The target was arsenate reductase (glutaredoxin) from Bacteroidota.

Target sequence: MVKIYHNNKCGKSRTALKELTAAGLEVEVIEYLKTPLDSTQLEILVTELGITPYDLIRRGEKIFKELYKSSDPDKVDWLQAMVNHPILIERPIIQKKGLAVIGRSLESLQKIIAY

Starting antibody Fv, numbered sequentially along each chain: VH: QVQLQESGPGLVAPSQSLSITCTVSGFSLTNYIVNWVRQPPGKGLEWLGMIALTGRTAYNSALKSRLSISKDNSKSQVFLKMNSLHTDDTARYYCARTRNRSFRYWGQGTTVTVSS VL: DIVLTQSPASLSASVGETVTITCRASGNIFFFFAWYQQKQGKSPQLLVYYENTLADGVPSRFSGSGSGTQYSLKINSLQPDDFGSYYCQHNYGGYTFGGGTKLEIK

Predicted structure:
Amino acid sequence: MVKIYHNNKCGKSRTALKELTAAGLEVEVIEYLKTPLDSTQLEILVTELGITPYDLIRRGEKIFKELYKSSDPDKVDWLQAMVNHPILIERPIIQKKGLAVIGRSLESLQKIIAY
Amino acid sequence: QVQLQESGPGLVAPSQSLSITCTVSGFSLTNYIVNWVRQPPGKGLEWLGMIALTGRTAYNSALKSRLSISKDNSKSQVFLKMNSLHTDDTARYYCARTRNRSFRYWGQGTTVTVSS
Amino acid sequence: DIVLTQSPASLSASVGETVTITCRASGNIFFFFAWYQQKQGKSPQLLVYYENTLADGVPSRFSGSGSGTQYSLKINSLQPDDFGSYYCQHNYGGYTFGGGTKLEIK
């Protein structure tokens, strides 16, 4: 059983879902733009990813540029930023047995499939 | 620019409690996990516990009943409390910041001696 | 709980030699593995994380390797500044350090 935090409008998110299914994994799809994550859920994800919340931020987004472009990254609560603006969350996130990866490369997909 | 600094009591009597403060600068406690690690004189490193971004904690299972970690994000401080001290709790106590599931930035440590 | 058995406990070597320090895990820890150096009287310094990724500023003569339960730190062309203690660490289901290896210059 794996969870994928999925955006169906994202090509890499669709590719990751196809690869997990083709590997024979039982997949739960979480559409985080429709059913938003809270700060506890995001903290668990960044911990399992092994990254900071800022590393999970999609900095090319319009809302990032409008609200955070001139902000000191060290002074912003980035978990709360992603709670308030789920579009900022990098995707897909694949979660399995206490480990998570960002499923945007073949290497990361192979890692989580083999886990 | 990233700094962590421990401040503790130096000398504490057995059976009493230990309180150590880690003061951080150059980053926000809302964005990083902070860990506590100790090292008895001449011995190895022992992980004690951590406090995560939202205040969630985890502890070394062997010491869990005696440990409490808390923080104050607005003061940039992390607190370690250890109860029921023994002389073998004498050690240098460090705080360290997690990234990539490892500890890149460490404080200088503070020595705590447990002795009558 | 996963236990790390680090070996050797101490090691003597000459400048210019290549040394290998090993760490064995009691269960599979995948790639969540790190190595630290601690010089006398100093805080630990991260050398390697995610098994084989060098931390910023660490010379390329250090390298990490391993798979499954067996992990190694290799130091090529040993320098005088390399002596001290070395610790392995895993971050799978918790944080645990190995017992350490004291590296001494002959």

All structures and binding outcomes here were predicted by computation, and none was measured.

## Variant 1: VH Leu53 to Trp

Leu53, in CDR-H2, packed against target Glu43, Pro53 and Leu79, and its backbone hydrogen-bonded to Glu43. With Trp, predicted affinity was much lower than for the starting design, which remained the current lead. The complex could not be modelled reliably. The indole ring was probably too large for a spot that accommodated leucine.

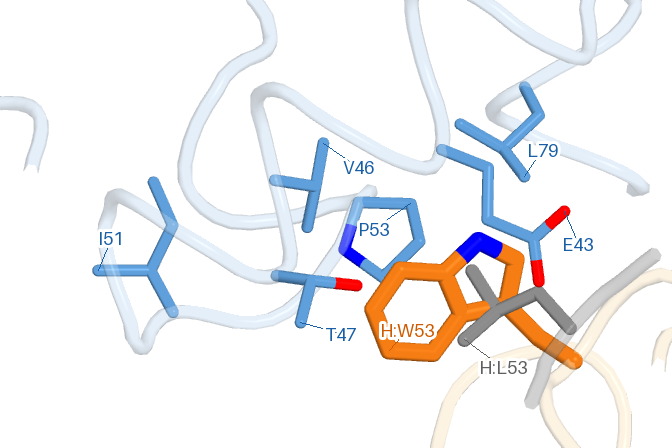
VH Leu53 to Trp near target Glu43, Pro53 and Leu79, with the old side chain gray, the new one orange and target residues blue. These views use one predicted model apiece and draw its polar contacts as dashes; the text counts only contacts that most of the models share.

## Variant 2: VH Tyr32 to Leu

The ring of Tyr32, in CDR-H1, rested on Thr52 in a target loop. Leu reduced predicted binding and was not kept. Its contacts were uncertain, but a branched side chain may have been a poor substitute for a flat aromatic face.

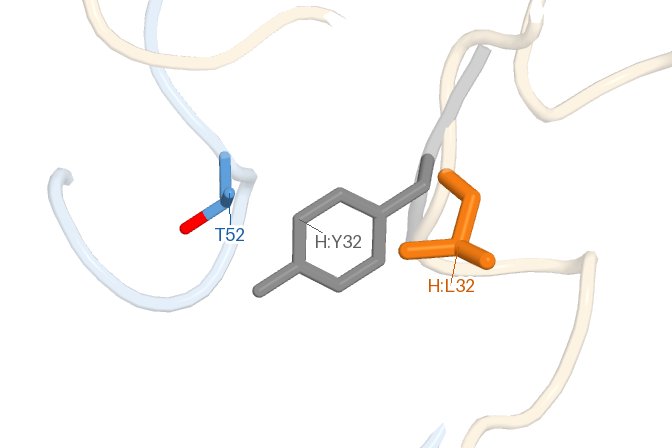
VH Tyr32 to Leu beside target Thr52.

## Variant 3: VH Ile33 to Leu

Ile33, also in CDR-H1, only grazed target Thr47. Despite the similarity of the two isomers, predicted binding was sharply reduced, and Ile stayed. No dependable binding geometry emerged. So light a contact did not explain the loss, though isoleucine's beta branch may have supported the neighbouring loops.

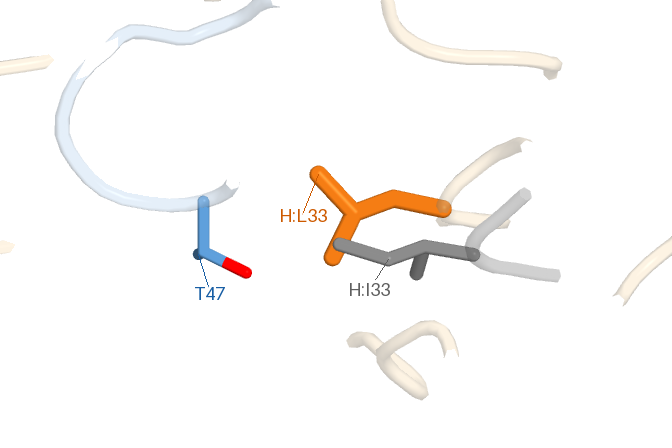
VH Ile33 to Leu beside target Thr47.

## Variant 4: VH Ile33 to Gly

This replacement removed the side chain that brushed target Thr47. Predicted affinity was far lower than for the current lead, and the antibody's placement was again uncertain. Together, the Leu and Gly results suggested a need for isoleucine's particular shape.

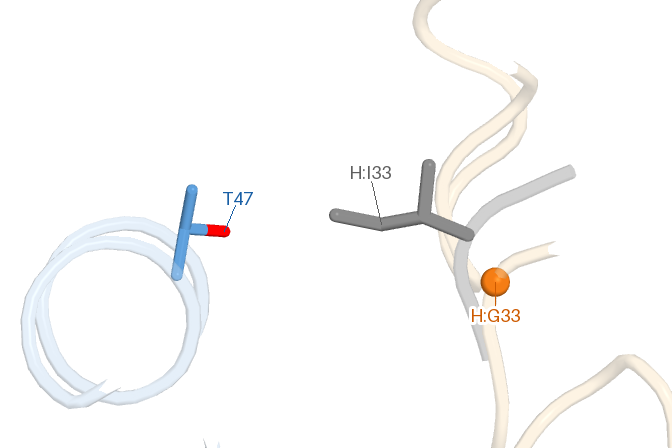
VH Ile33 to Gly beside target Thr47.

## Variant 5: VH Asn31 to Val

In CDR-H1, Asn31 hydrogen-bonded to the backbone of target Val76 and Trp78. Val gave much lower predicted affinity and was discarded. Although the model was too uncertain to interpret, valine's side chain cannot form hydrogen bonds and would probably have left those backbone groups without a partner.

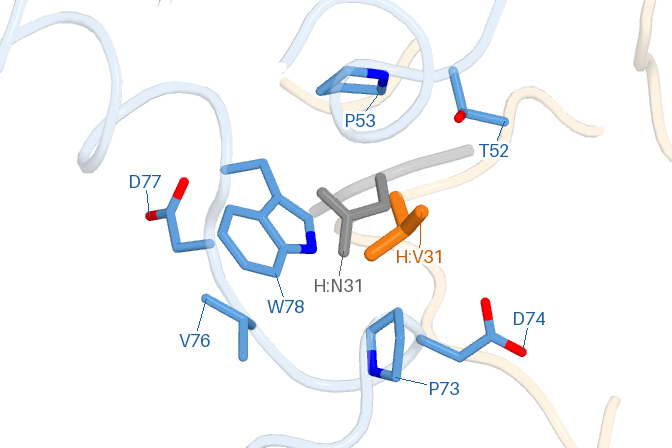
VH Asn31 to Val near target Val76, Asp77 and Trp78.

## Variant 6: VH Arg99 to Gly

Arg99, in CDR-H3, lay against target Thr52 and formed a salt bridge with Asp55. Predicted binding was essentially unchanged by Gly, so the current lead kept Arg.

Gly99 made no lasting contact, and VH Asn31 lost its bond to target Trp78. However, VH Arg56 gained a hydrogen bond to target Thr47, and VH Arg101 packed against target Gly50. These gains may have offset the missing salt bridge.

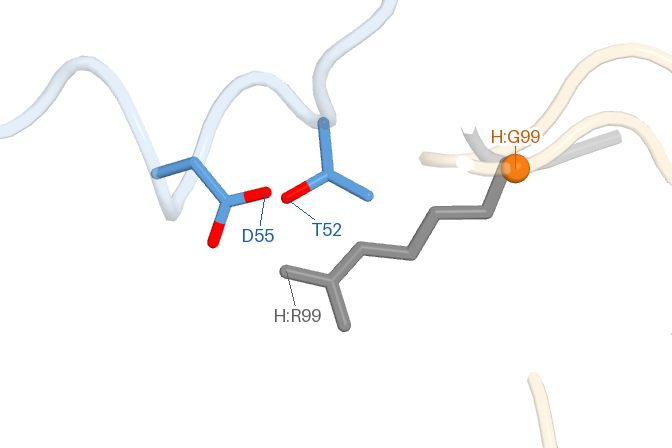
VH Arg99 to Gly near target Thr52 and Asp55.

## Variant 7: VH Arg56 to His

From CDR-H2, Arg56 packed against Glu43 on a target helix and formed a salt bridge with it. Predicted binding was greatly reduced with His, and Arg was retained. The model offered no trustworthy contacts. Histidine, shorter and mostly neutral, was probably a poor partner for the carboxylate.

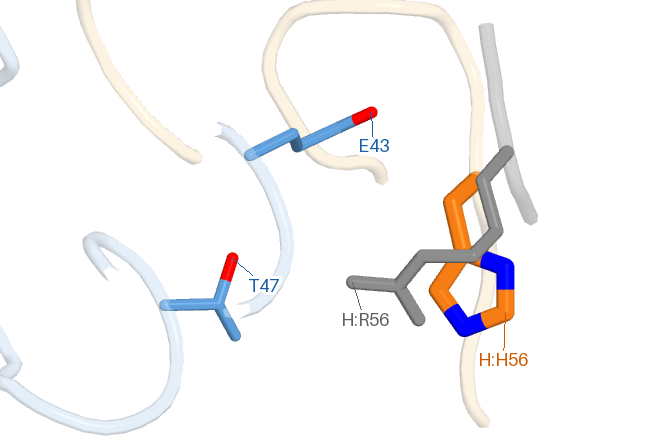
VH Arg56 to His near target Glu43 and Thr47.

## Variant 8: VL Asn52 to Asp

Asn52, in CDR-L2, had no persistent contact with the target. Nevertheless, Asp gave far lower predicted affinity and was dropped. The binding mode became uncertain, and the contacts offered no explanation. An added negative charge beside VL Glu51 was one possible cause.

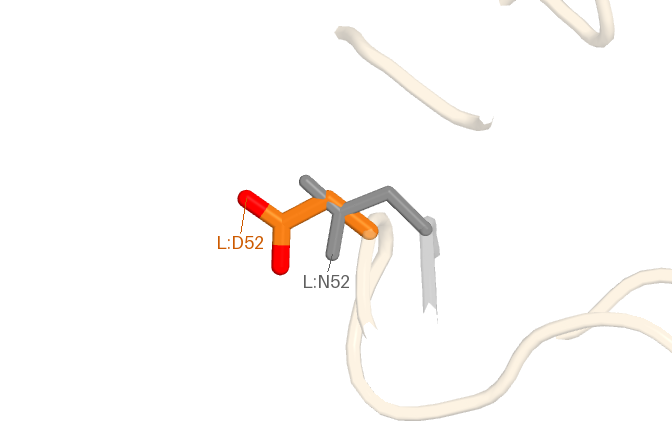
VL Asn52 to Asp, with no target residue close enough to be drawn.

## Variant 9: VH Thr30 to Glu

Thr30, in CDR-H1, sat against Asp77 in a target loop. The Glu variant showed a large reduction in predicted binding, leaving the starting design as the current lead. No convincing complex was obtained, but repulsion between neighbouring carboxylates was a plausible reason.

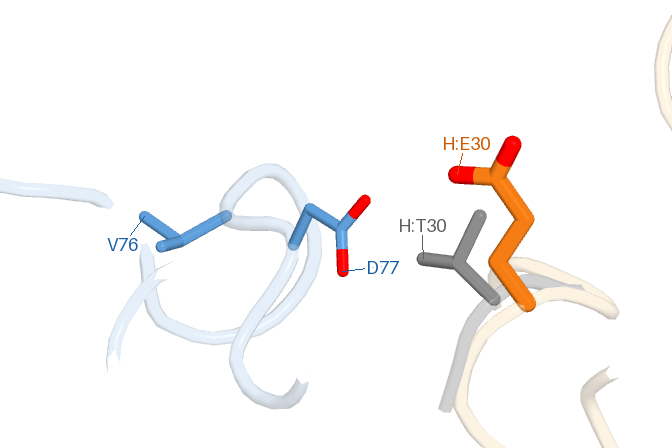
VH Thr30 to Glu near target Val76 and Asp77.

## Variant 10: VH Asn100 to Tyr

Asn100, in CDR-H3, met target Gly50 through a hydrogen bond between their backbones. With Tyr, predicted binding was improved, and this variant became the current lead.

Tyr100 preserved the backbone bond and also packed against target Ile51. Because that bond did not involve the side chain, the position was apparently free to take a ring that covered more nonpolar surface.

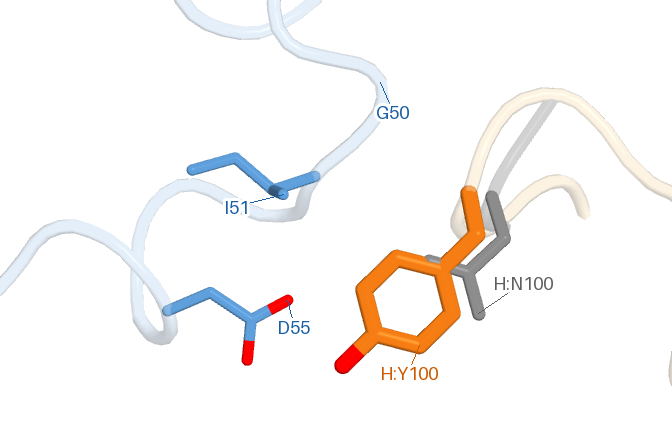
VH Asn100 to Tyr near target Gly50, Ile51 and Asp55.

## Variant 11: VH Arg99 to Tyr

With VH Tyr100 now next door, Arg99 still contacted target Thr52 and paired with Asp55. Predicted affinity was much lower with Tyr at 99, so Arg stayed. The complex was poorly defined. Since Gly had been tolerated earlier, the lost charge alone seemed an insufficient explanation, and the rigid ring may have fitted badly.

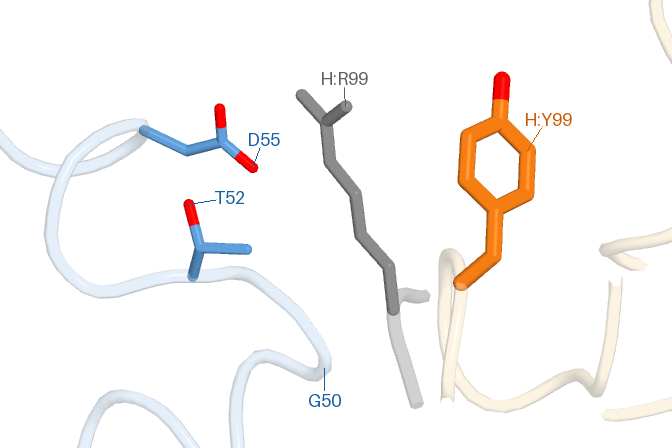
VH Arg99 to Tyr near target Gly50, Thr52 and Asp55.

## Variant 12: VH Thr54 to Leu

Thr54, in CDR-H2, packed against target Glu43 and hydrogen-bonded to it through both backbone and side chain. Leu gave much higher predicted affinity and joined VH Tyr100 in the current lead.

Leu54 gave up the hydroxyl's bond but kept the backbone bond, and packed against target Ser39, Glu43 and Leu79. Elsewhere, VH Tyr100 reached target Asp55, while VH Arg101 gained packing and a hydrogen bond to the backbone at target Leu49. Hydrophobic contact with Leu79, together with closer seating of CDR-H3, probably outweighed the lost polar interaction.

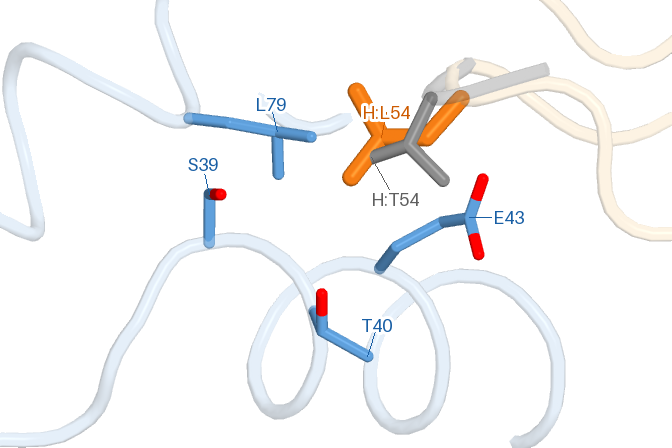
VH Thr54 to Leu near target Ser39, Glu43 and Leu79.

## Variant 13: VH Arg99 to Tyr alongside Leu54

The same replacement was made in the new current lead, where Arg99 retained its contacts with target Thr52 and Asp55. Once more, predicted binding was greatly reduced, and Arg was kept.

Tyr99 made only glancing contact with target Gly50. VH Tyr100 lost its packing on target Asp55, and VH Arg101 exchanged bonds to the backbone of target Leu49 and Ala100 for one to that of Thr47. The ring thus appeared to disturb its CDR-H3 neighbours while contributing little itself.

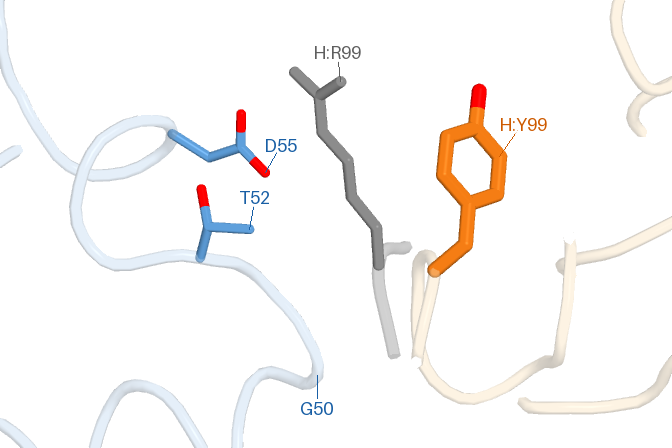
VH Arg99 to Tyr in the Leu54 background, near target Gly50, Thr52 and Asp55.

## Variant 14: VL Phe30 to Trp

In the current lead, Phe30 of CDR-L1 lay against Lys111 and Ala114 near the target's C-terminus. Trp left predicted affinity about the same and was not adopted.

Trp30 packed against target Ala114 and Tyr115, while VH Ala52 lost contact with target Glu43. The larger ring seemed to trade one patch for another without net benefit.

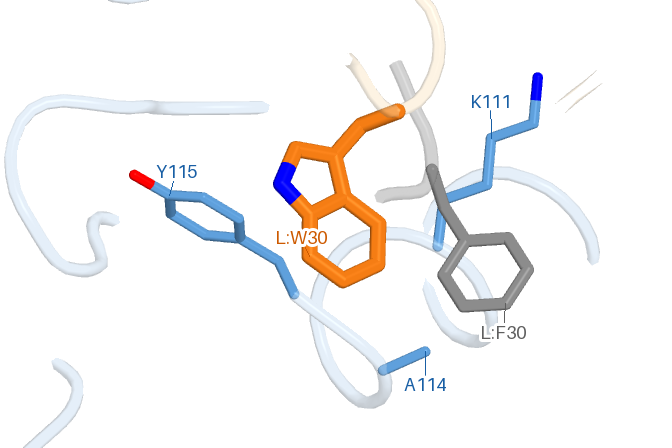
VL Phe30 to Trp near target Lys111, Ala114 and Tyr115.

## Variant 15: VH Arg101 to His

Arg101, in CDR-H3, hydrogen-bonded to the backbone of target Glu48, Leu49 and Ala100, packed against Leu49 and Gly50, and shared a backbone bond with Gly50. Predicted affinity was higher with His, and the replacement was carried forward.

His101 kept the Leu49 and Gly50 interactions but not the bonds to Glu48 and Ala100. VH Leu53 gained packing on target Val46, and the VH Gly55 backbone bonded to target Glu43, although VH Arg56 lost its bond to target Thr47. The compact ring may have supplied the contacts that mattered while letting CDR-H2 settle better.

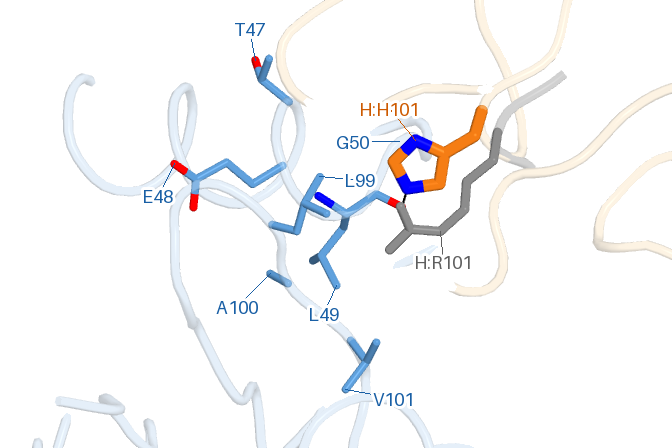
VH Arg101 to His near target Glu48, Leu49, Gly50 and Ala100.

## The final design

The best design combined VH Thr54 to Leu, Asn100 to Tyr and Arg101 to His. Its predicted affinity was much higher than that of the starting design, and its interface was modelled with confidence.

Final sequences: VH: QVQLQESGPGLVAPSQSLSITCTVSGFSLTNYIVNWVRQPPGKGLEWLGMIALLGRTAYNSALKSRLSISKDNSKSQVFLKMNSLHTDDTARYYCARTRYHSFRYWGQGTTVTVSS VL: DIVLTQSPASLSASVGETVTITCRASGNIFFFFAWYQQKQGKSPQLLVYYENTLADGVPSRFSGSGSGTQYSLKINSLQPDDFGSYYCQHNYGGYTFGGGTKLEIK

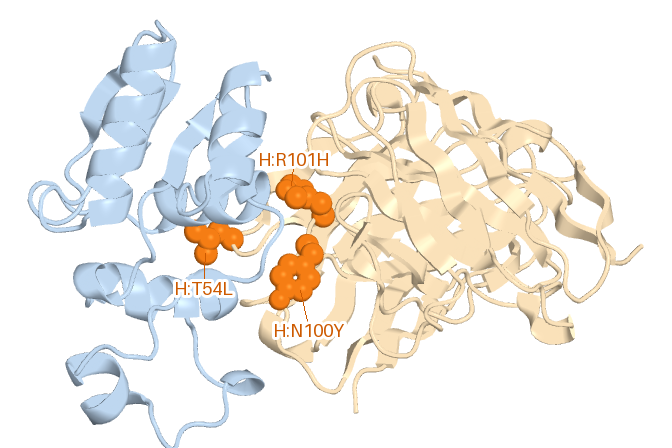
The whole final complex, with the target pale blue, the antibody pale orange and side chains that differ from the start as orange spheres.

In CDR-H2, the predictions favored leucines at VH 53 and 54 against target Leu79 and nearby residues, with backbone hydrogen bonds to target Glu43. Arg was preferred to His at VH 56, although in the final model it packed against target Glu43 and Ile44 without a salt bridge.

In CDR-H3, they favored backbone bonds to target Gly50, an aromatic Tyr at VH 100 over target Ile51, and a compact, hydrogen-bonding His at VH 101 beside target Leu49. VH 99 accepted Arg, paired with target Asp55, or Gly. CDR-H1 fared best with polar Asn31, aromatic Tyr32 and beta-branched Ile33. VL Phe30, Phe31, Phe32 and Tyr92 covered the target surface around Leu99, Lys111 and Tyr115, and VL Glu51 paired with Lys111, though of these only position 30 was varied.

The predictions disfavored Trp at VH 53, Tyr at VH 99, acidic residues at VH 30 and VL 52, and even the conservative change to Leu at VH 33.